# Side-chain substitutions in a minibinder against an actinomycete glutaminase

The surface that this binder covers on its target, a glutaminase from Actinomycetes, is built mostly of loops. They offer exposed backbone, a few hydrophobic side chains and several arginines to a helical minibinder of 81 residues. All structures and binding outcomes described here come from computation rather than experiment.

Target sequence: MTGRRVKVRGGLYAPRVPAGAVYIGRRGPALAGSPYANPYPAREHGRAEALRLYTAWLHRQPDLIARARTELAGKDLACWCDEQLPLGWTGPWCHGDVLLKVLASPA

Starting binder sequence: GLSYERRRRQKRQIVRARNAREMARLLARLLRDNPGRERYQDLRAMLAQLRRARSARERRRIRRMIREALRWFLENEDEFQ

Folding the sequences together gives this model.
Amino acid sequence: MTGRRVKVRGGLYAPRVPAGAVYIGRRGPALAGSPYANPYPAREHGRAEALRLYTAWLHRQPDLIARARTELAGKDLACWCDEQLPLGWTGPWCHGDVLLKVLASPA
Amino acid sequence: GLSYERRRRQKRQIVRARNAREMARLLARLLRDNPGRERYQDLRAMLAQLRRARSARERRRIRRMIREALRWFLENEDEFQ
């Protein structure tokens, strides 16, 4: 069973990660950074390009993927993005969607 | 859309504000332009604190907090889209 992407609630200094979820975002004032965080800023690349770069970066790291299958399988993945995709959107919206697709695929 | 670049410009302006009155005005505009952004809830609280501050020392502390939060957003803002 594959988890879902869930939204971190609250603000930067008092974030509330949903119970049982694993935070996958960048270091913040009150959250440790995740090894799964996207190293490619959308401000430099745009959303689509940043996610394409993230996908390639992730797939070059079989050890990180194996770790993700151990640590993240069946877990909801928490980031700051909205949970619901825009109407008509079929591709990934954030790096969490890329991770969920990898976890849904056989090893 | 065009709001991402507008928000970035607004955040840089707030960080560079010369005094508490200017900072409060600019921050209020950012928050008014983004009324449903939960990720800005700390900034809304800080604006209220800045407006109620009674001493120069308190205003300096709150301004520092506002700048630190906004610098964090500027470095990591793509994660919030």

At the start, binder helix 3 lies along the target loop from Arg9 to Tyr13, while helix 4 meets target Leu12, Trp80 and the stretch from Arg26 to Pro29. Each mutant is made from the running best and compared with it, and its substitutions carry forward only if it does better.

## Mutant 1

Should the binder carry p.Asp42Met and p.Asn76Gln, its predicted affinity will fall sharply. Binder Asp42 hydrogen-bonds to the backbone of target Leu12 and Tyr13, whereas binder Asn76 only grazes target Arg26. The mutant has no reliable bound structure. Methionine's inability to replace those bonds is a plausible cause, though neither substitution is tested alone.

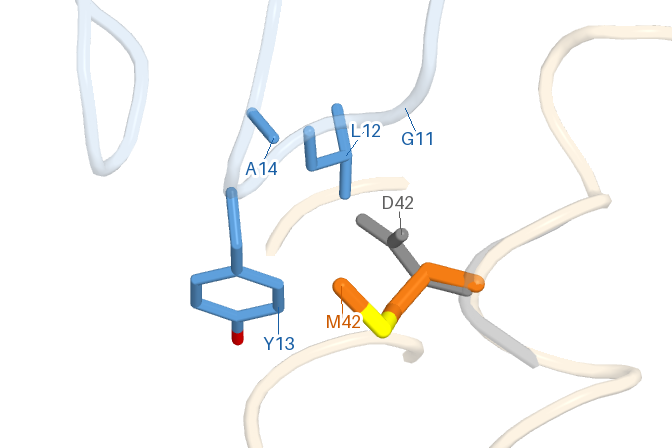
The site of p.Asp42Met, laid onto the earlier pose, with the old side chain gray, the new one orange and target Gly11 to Ala14 blue. Throughout, dashed lines are the polar contacts of just the one model drawn; the text goes by what most predictions agree on, which may be fewer bonds.

## Mutant 2

Our calculations indicate that p.Arg8Gln with p.Glu38Trp strongly disfavors complex formation. Binder Arg8 sits near the like-charged target Arg43, while binder Glu38 forms a salt bridge with target Arg9 and bonds to the target Gly10 backbone. No trustworthy pose emerges, perhaps because exchanging that carboxylate for a bulky indole outweighs any relief of repulsion.

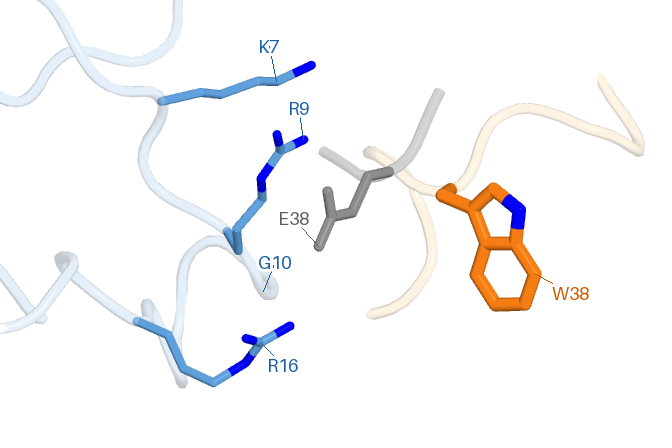
The site of p.Glu38Trp, with target Lys7, Arg9, Gly10 and Arg16.

## Mutant 3

Applied to the running best, p.Arg39Gln, p.Trp72Phe and p.Glu75Asp are predicted to favor binding. Binder Phe72 still covers target Leu12 and Arg27 to Pro29, without the indole's hydrogen bond to the Arg27 backbone. Binder residue 75 loses its main-chain bond to target Arg43, and binder Glu79 gains contact with target Cys81. Binder Gln39 remains peripheral but removes a positive charge near a basic surface, which may help. All three carry forward, with their shares of the gain unknown.

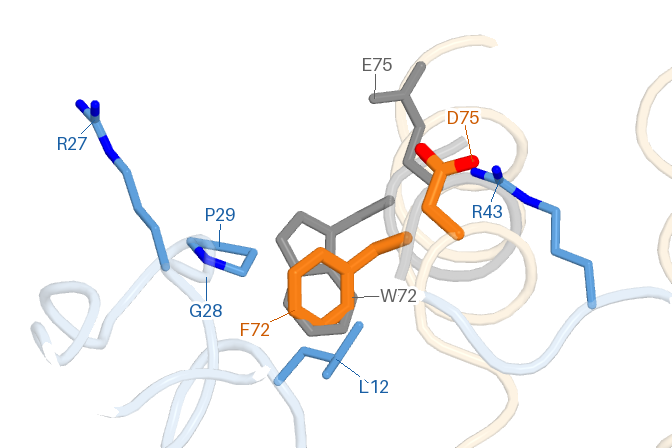
The sites of p.Trp72Phe and p.Glu75Asp, with target Leu12, Arg27 to Pro29 and Arg43.

## Mutant 4

Two changes are made to the binder: p.Glu38Lys and p.Glu68Gln. The predicted outcome is a decline in binding. In the running best, Glu38 touches target Arg9 and Gly10 and pairs with target Arg16. Lysine holds no lasting contact, probably because the arginines repel it. A new hydrogen bond from binder Gln68 to target Tyr13 apparently cannot compensate.

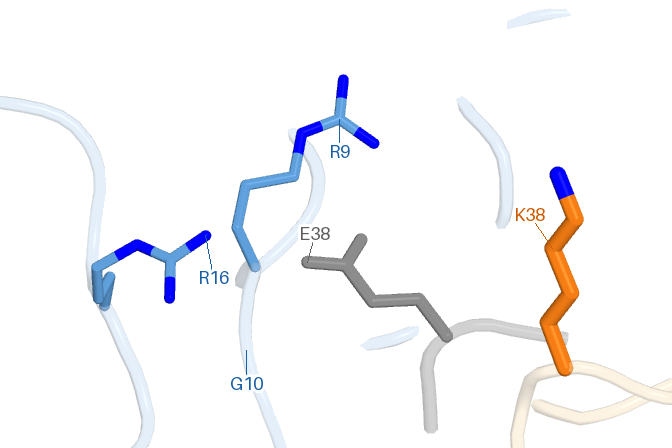
The site of p.Glu38Lys, with target Arg9, Gly10 and Arg16.

## Mutant 5

Should the binder carry p.Asp42Met and p.Met46Leu, its computed affinity will drop steeply. Binder Met42 touches target Tyr13 but makes none of aspartate's backbone hydrogen bonds, and binder Leu46 loses methionine's contact with the same tyrosine. Either loss could loosen helix 3.

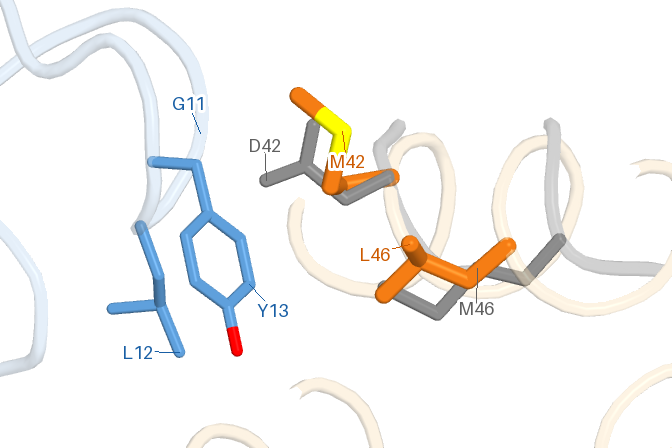
The sites of p.Asp42Met and p.Met46Leu, with target Gly11 to Tyr13.

## Mutant 6

Our calculations indicate that p.Asp42Leu with p.Asn76Asp greatly disfavors complex formation. In the running best, Asn76 hydrogen-bonds to target Arg26. The mutant cannot be placed with confidence, so its contacts are unknown, but a nonpolar residue at binder position 42 is again a suspect.

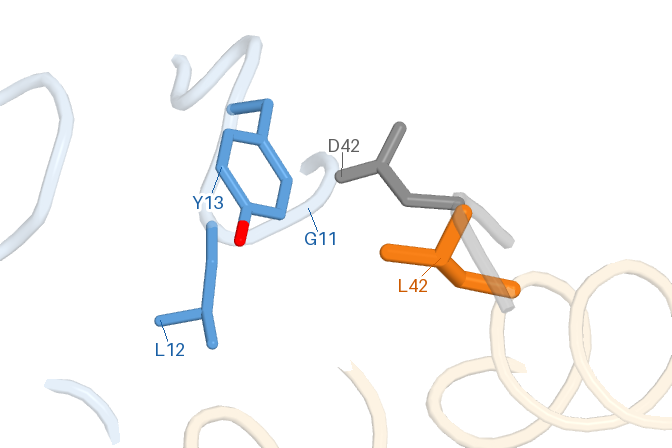
The site of p.Asp42Leu, with target Gly11 to Tyr13.

## Mutant 7

Applied to the running best, p.Asn76His and p.Glu79Asp are expected to disfavor binding. Binder His76 keeps the hydrogen bond to target Arg26. Binder Asp79, one methylene shorter than glutamate, gives up contact with target Trp80 and Cys81, and the binder shifts. Shorter reach may be responsible, although the histidine could contribute.

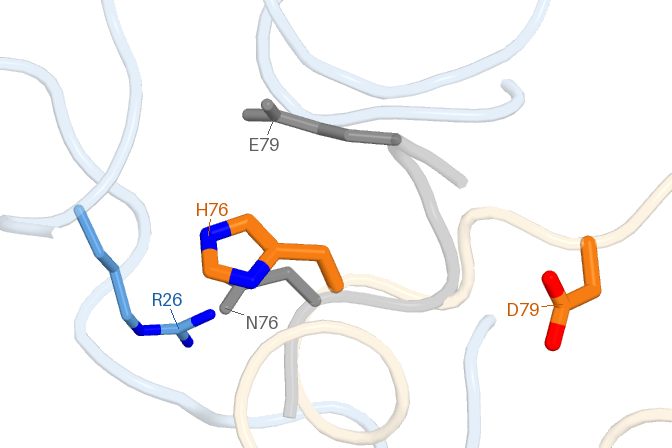
The sites of p.Asn76His and p.Glu79Asp, with target Arg26 and the old binder laid onto the new pose.

## Mutant 8

One change is made to the binder: p.Asp42Ile. The modelled outcome is a large decline in binding. Isoleucine rests against target Tyr13 without bonding to the loop backbone, and binder Gln41 loses target Gly10 and Gly11. This isolated substitution suggests that hydrophobic contact cannot replace a carboxylate's hydrogen bonds here.

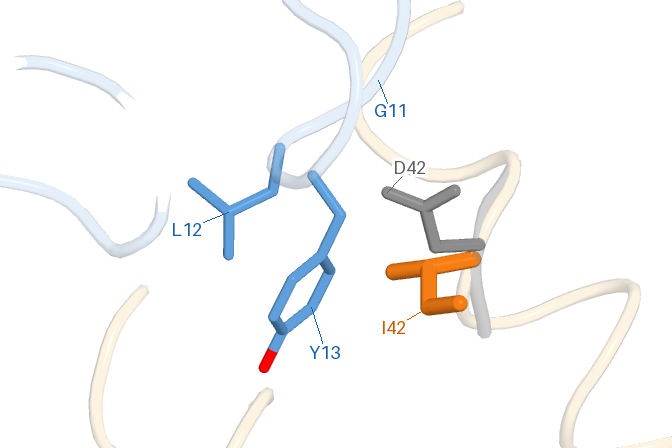
The site of p.Asp42Ile, with target Gly11 to Tyr13.

## Mutant 9

Should the binder carry p.Phe73Ile, its predicted affinity will fall. Binder Phe73 lies against target Leu12, which isoleucine scarcely reaches. Both side chains are hydrophobic, so size and shape appear to matter too.

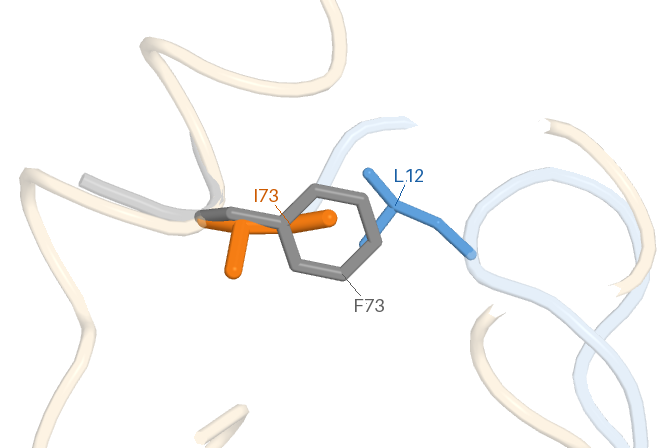
The site of p.Phe73Ile, with target Leu12.

## Mutant 10

Our calculations indicate that p.Ala69Glu with p.Glu79Asn is roughly neutral toward complex formation. In a shifted pose, binder Glu69 meets target Leu12, and binder Asn79 contacts target Cys81, Asp82, Pro86 and Trp93. Binder Phe72 and Phe73 lose contacts, however. Gains and losses seem to cancel, and the running best stands.

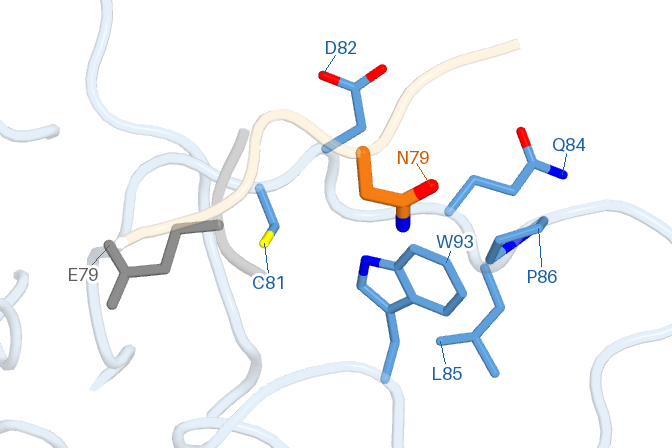
The site of p.Glu79Asn, with target Cys81, Asp82, Pro86 and Trp93 and the old binder laid onto the new pose.

## Mutant 11

Applied to the running best, p.Gln39Val and p.Asn76Glu are predicted to be about binding-neutral. Binder Val39 contacts target Trp80, and binder Glu76 forms a salt bridge with target Arg26. As the pose moves, binder Asp78 loses its own bridge to that arginine, so one ion pair may simply replace another. Neither substitution is kept.

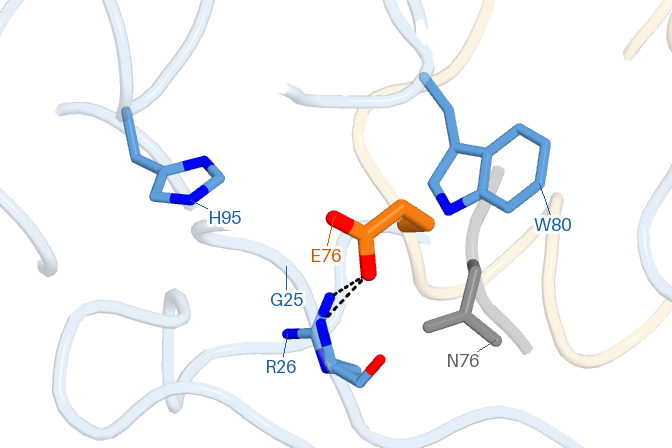
The site of p.Asn76Glu, with target Gly25, Arg26, Trp80 and His95.

## Mutant 12

Two changes are made to the binder: p.Gln39Met and p.Asn76Phe. The computed outcome is a steep decline in binding. Binder Met39 stays peripheral, while binder Phe76 touches target Arg26 without asparagine's hydrogen bond. The binder moves, and its Phe72 leaves target Arg27 and Pro29. The missing bond and the displacement may both contribute.

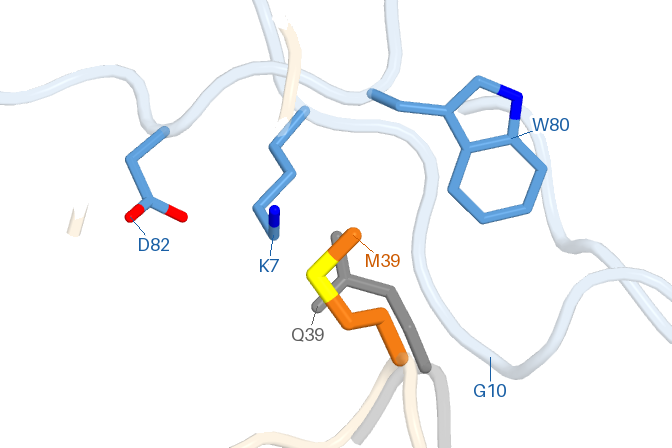
The site of p.Gln39Met, with target Lys7, Gly10, Trp80 and Asp82.

## Mutant 13

Should the binder carry p.Phe72Asp, its predicted affinity will fall greatly. The phenyl ring covers target Leu12 and Arg27 to Pro29, and without it no convincing complex is found. A small charged group probably suits this patch poorly, being costly to remove from water and offering little nonpolar surface.

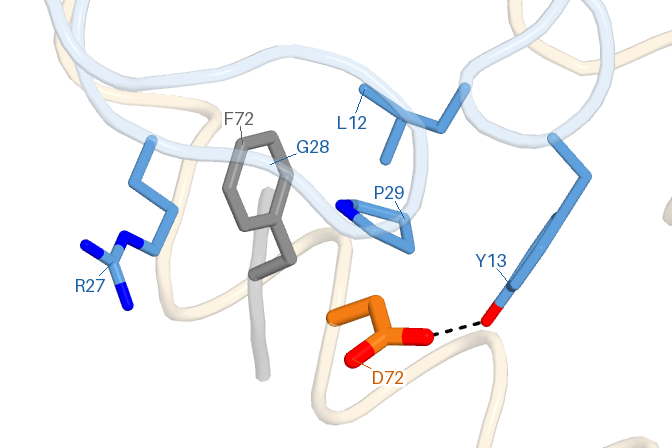
The site of p.Phe72Asp, with target Leu12, Tyr13 and Arg27 to Pro29.

## Mutant 14

Our calculations indicate that p.Phe73Lys strongly disfavors complex formation. Like isoleucine, lysine loses most of the ring's contact with target Leu12. Binder Glu38 and Gln41 also lose packing around target Gly10. Placing a charge beside the leucine may explain the heavier penalty.

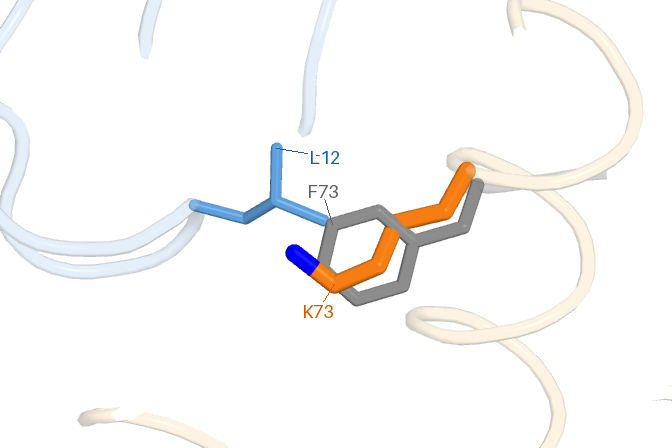
The site of p.Phe73Lys, with target Leu12.

## Mutant 15

Applied to the running best, p.Gly36Asn and p.Asp42Glu are expected to favor binding. Binder Glu42 preserves the bonds to the backbone of target Leu12 and Tyr13, and extends its packing to target Gly11 and Leu12. Binder Met65 and Glu68 now engage target Tyr13, although binder Glu38 loses target Gly10 and Arg16. Binder Asn36 makes no stable target contact, so the longer acid is the likelier, though unproven, cause. Both carry forward.

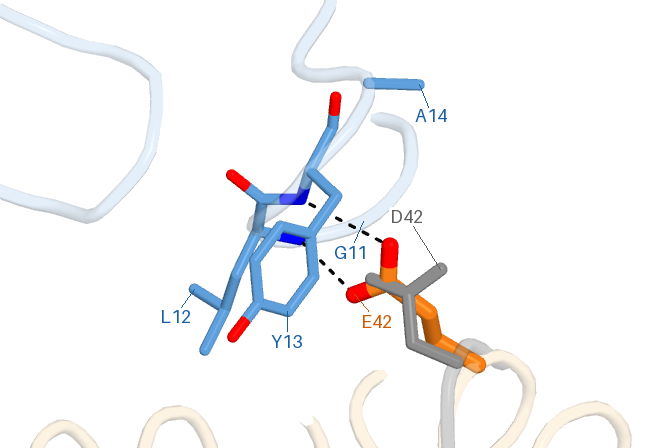
The site of p.Asp42Glu, with target Gly11 to Ala14.

## Mutant 16

One change is made to the binder: p.Glu79Gln. The predicted outcome is an improvement in binding. The amide, like the acid before it, bonds to the target Trp80 backbone and touches target Trp80 and Cys81, while binder Asp78 loses its salt bridge to target Arg26. These contacts do not explain the gain. The substitution is kept.

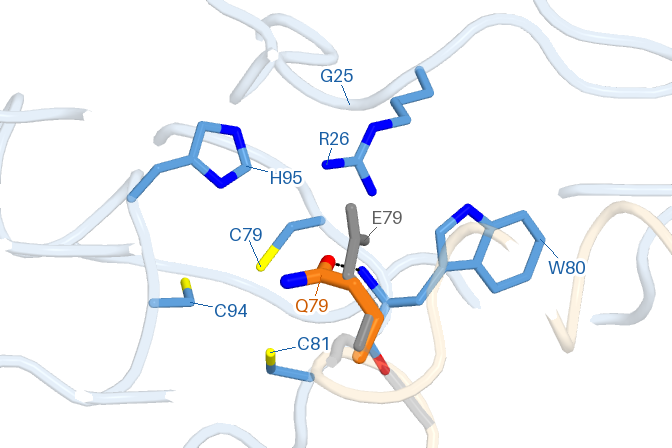
The site of p.Glu79Gln, with target Arg26, Trp80, Cys81 and their neighbors.

## Mutant 17

Should the binder carry p.Gln10Leu and p.Glu68Arg, its modelled affinity will rise. Binder residue 68 exchanges a hydrogen bond to target Tyr13 for one to the target Pro29 backbone, whose carbonyl suits a donor such as arginine. Binder Arg37 gains a salt bridge with target Asp82, despite nearing target Lys7, and binder Glu38 regains target Arg9. Binder residue 10 stays off the interface, though an indirect effect is possible. Both substitutions carry forward.

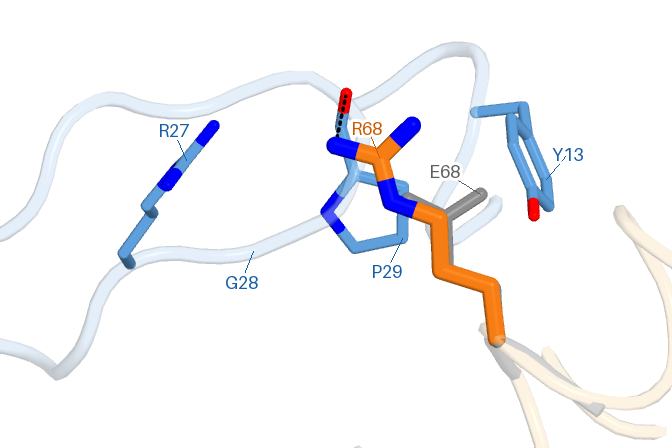
The site of p.Glu68Arg, with target Tyr13 and Arg27 to Pro29.

## Mutant 18

Our calculations indicate that p.Gln39Val strongly disfavors complex formation. Binder Gln39 now bonds to the target Gly10 backbone and touches target Leu12 and Trp80. Valine keeps only the leucine contact, and binder Arg37 and Glu38 lose target Asp82 and Arg9, respectively. Mutant 11 may tolerate valine because glutamine contributes little in that background, or because its second substitution compensates.

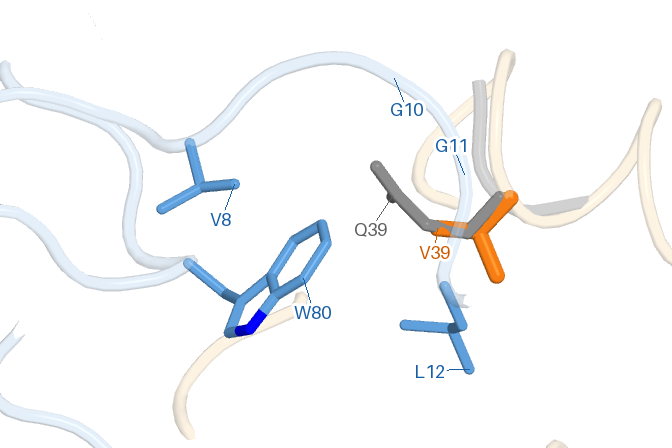
The site of p.Gln39Val, with target Val8, Gly10 to Leu12 and Trp80.

## Mutant 19

Applied to the running best, p.Gln39Val and p.Arg71Asp are predicted to disfavor binding greatly. Binder Val39 again lacks the bond to target Gly10, and neither side chain at binder position 71 has a lasting target contact. As Mutant 18 suggests, valine alone could account for the loss.

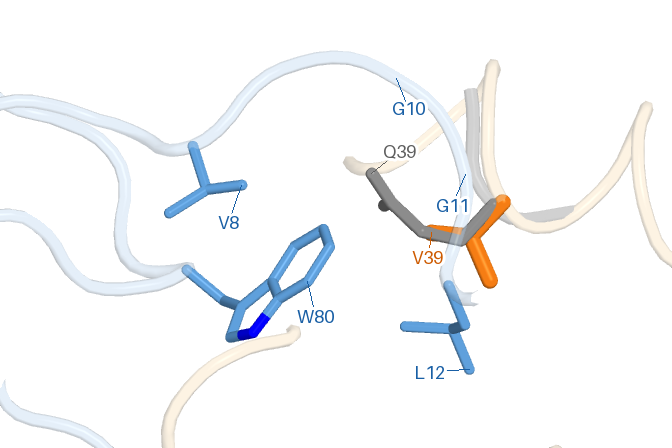
The site of p.Gln39Val in the double mutant, with target Val8, Gly10 to Leu12 and Trp80.

## What the target asks of a binder

The overall best is Mutant 17, which has a confidently modelled interface and is predicted to bind far better than the start. It carries p.Gln10Leu, p.Gly36Asn, p.Arg39Gln, p.Asp42Glu, p.Glu68Arg, p.Trp72Phe, p.Glu75Asp and p.Glu79Gln.

Final sequence: GLSYERRRRLKRQIVRARNAREMARLLARLLRDNPNREQYQELRAMLAQLRRARSARERRRIRRMIRRALRFFLDNEDQFQ

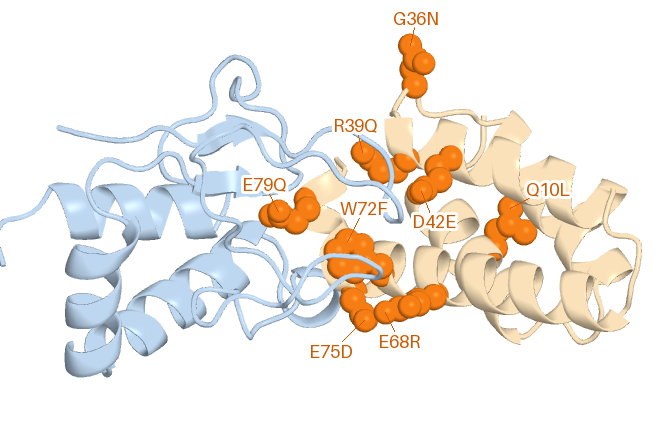
The final complex, with the target pale blue, the binder pale orange and side chains that differ from the start as orange spheres.

On binder helix 3, the predictions favor polar groups that engage the target loop from Arg9 to Tyr13. These are a carboxylate at position 42, glutamine at 39 to bond with the backbone, and glutamate at 38 beside target Arg9 and Arg16.

On binder helix 4, they favor phenylalanines at 72 and 73 over target Leu12, and glutamine at 79 beside target Trp80 and Cys81. Arginine at binder position 68 and a hydrogen-bonding partner for target Arg26 at 76 also fit, although their support comes only from combined substitutions.

The binder choices predicted to do harm are nonpolar residues at 42, aspartate at 72, isoleucine or lysine at 73, and valine at 39 once glutamine engages the loop. Lysine and tryptophan at 38 are probably best avoided too.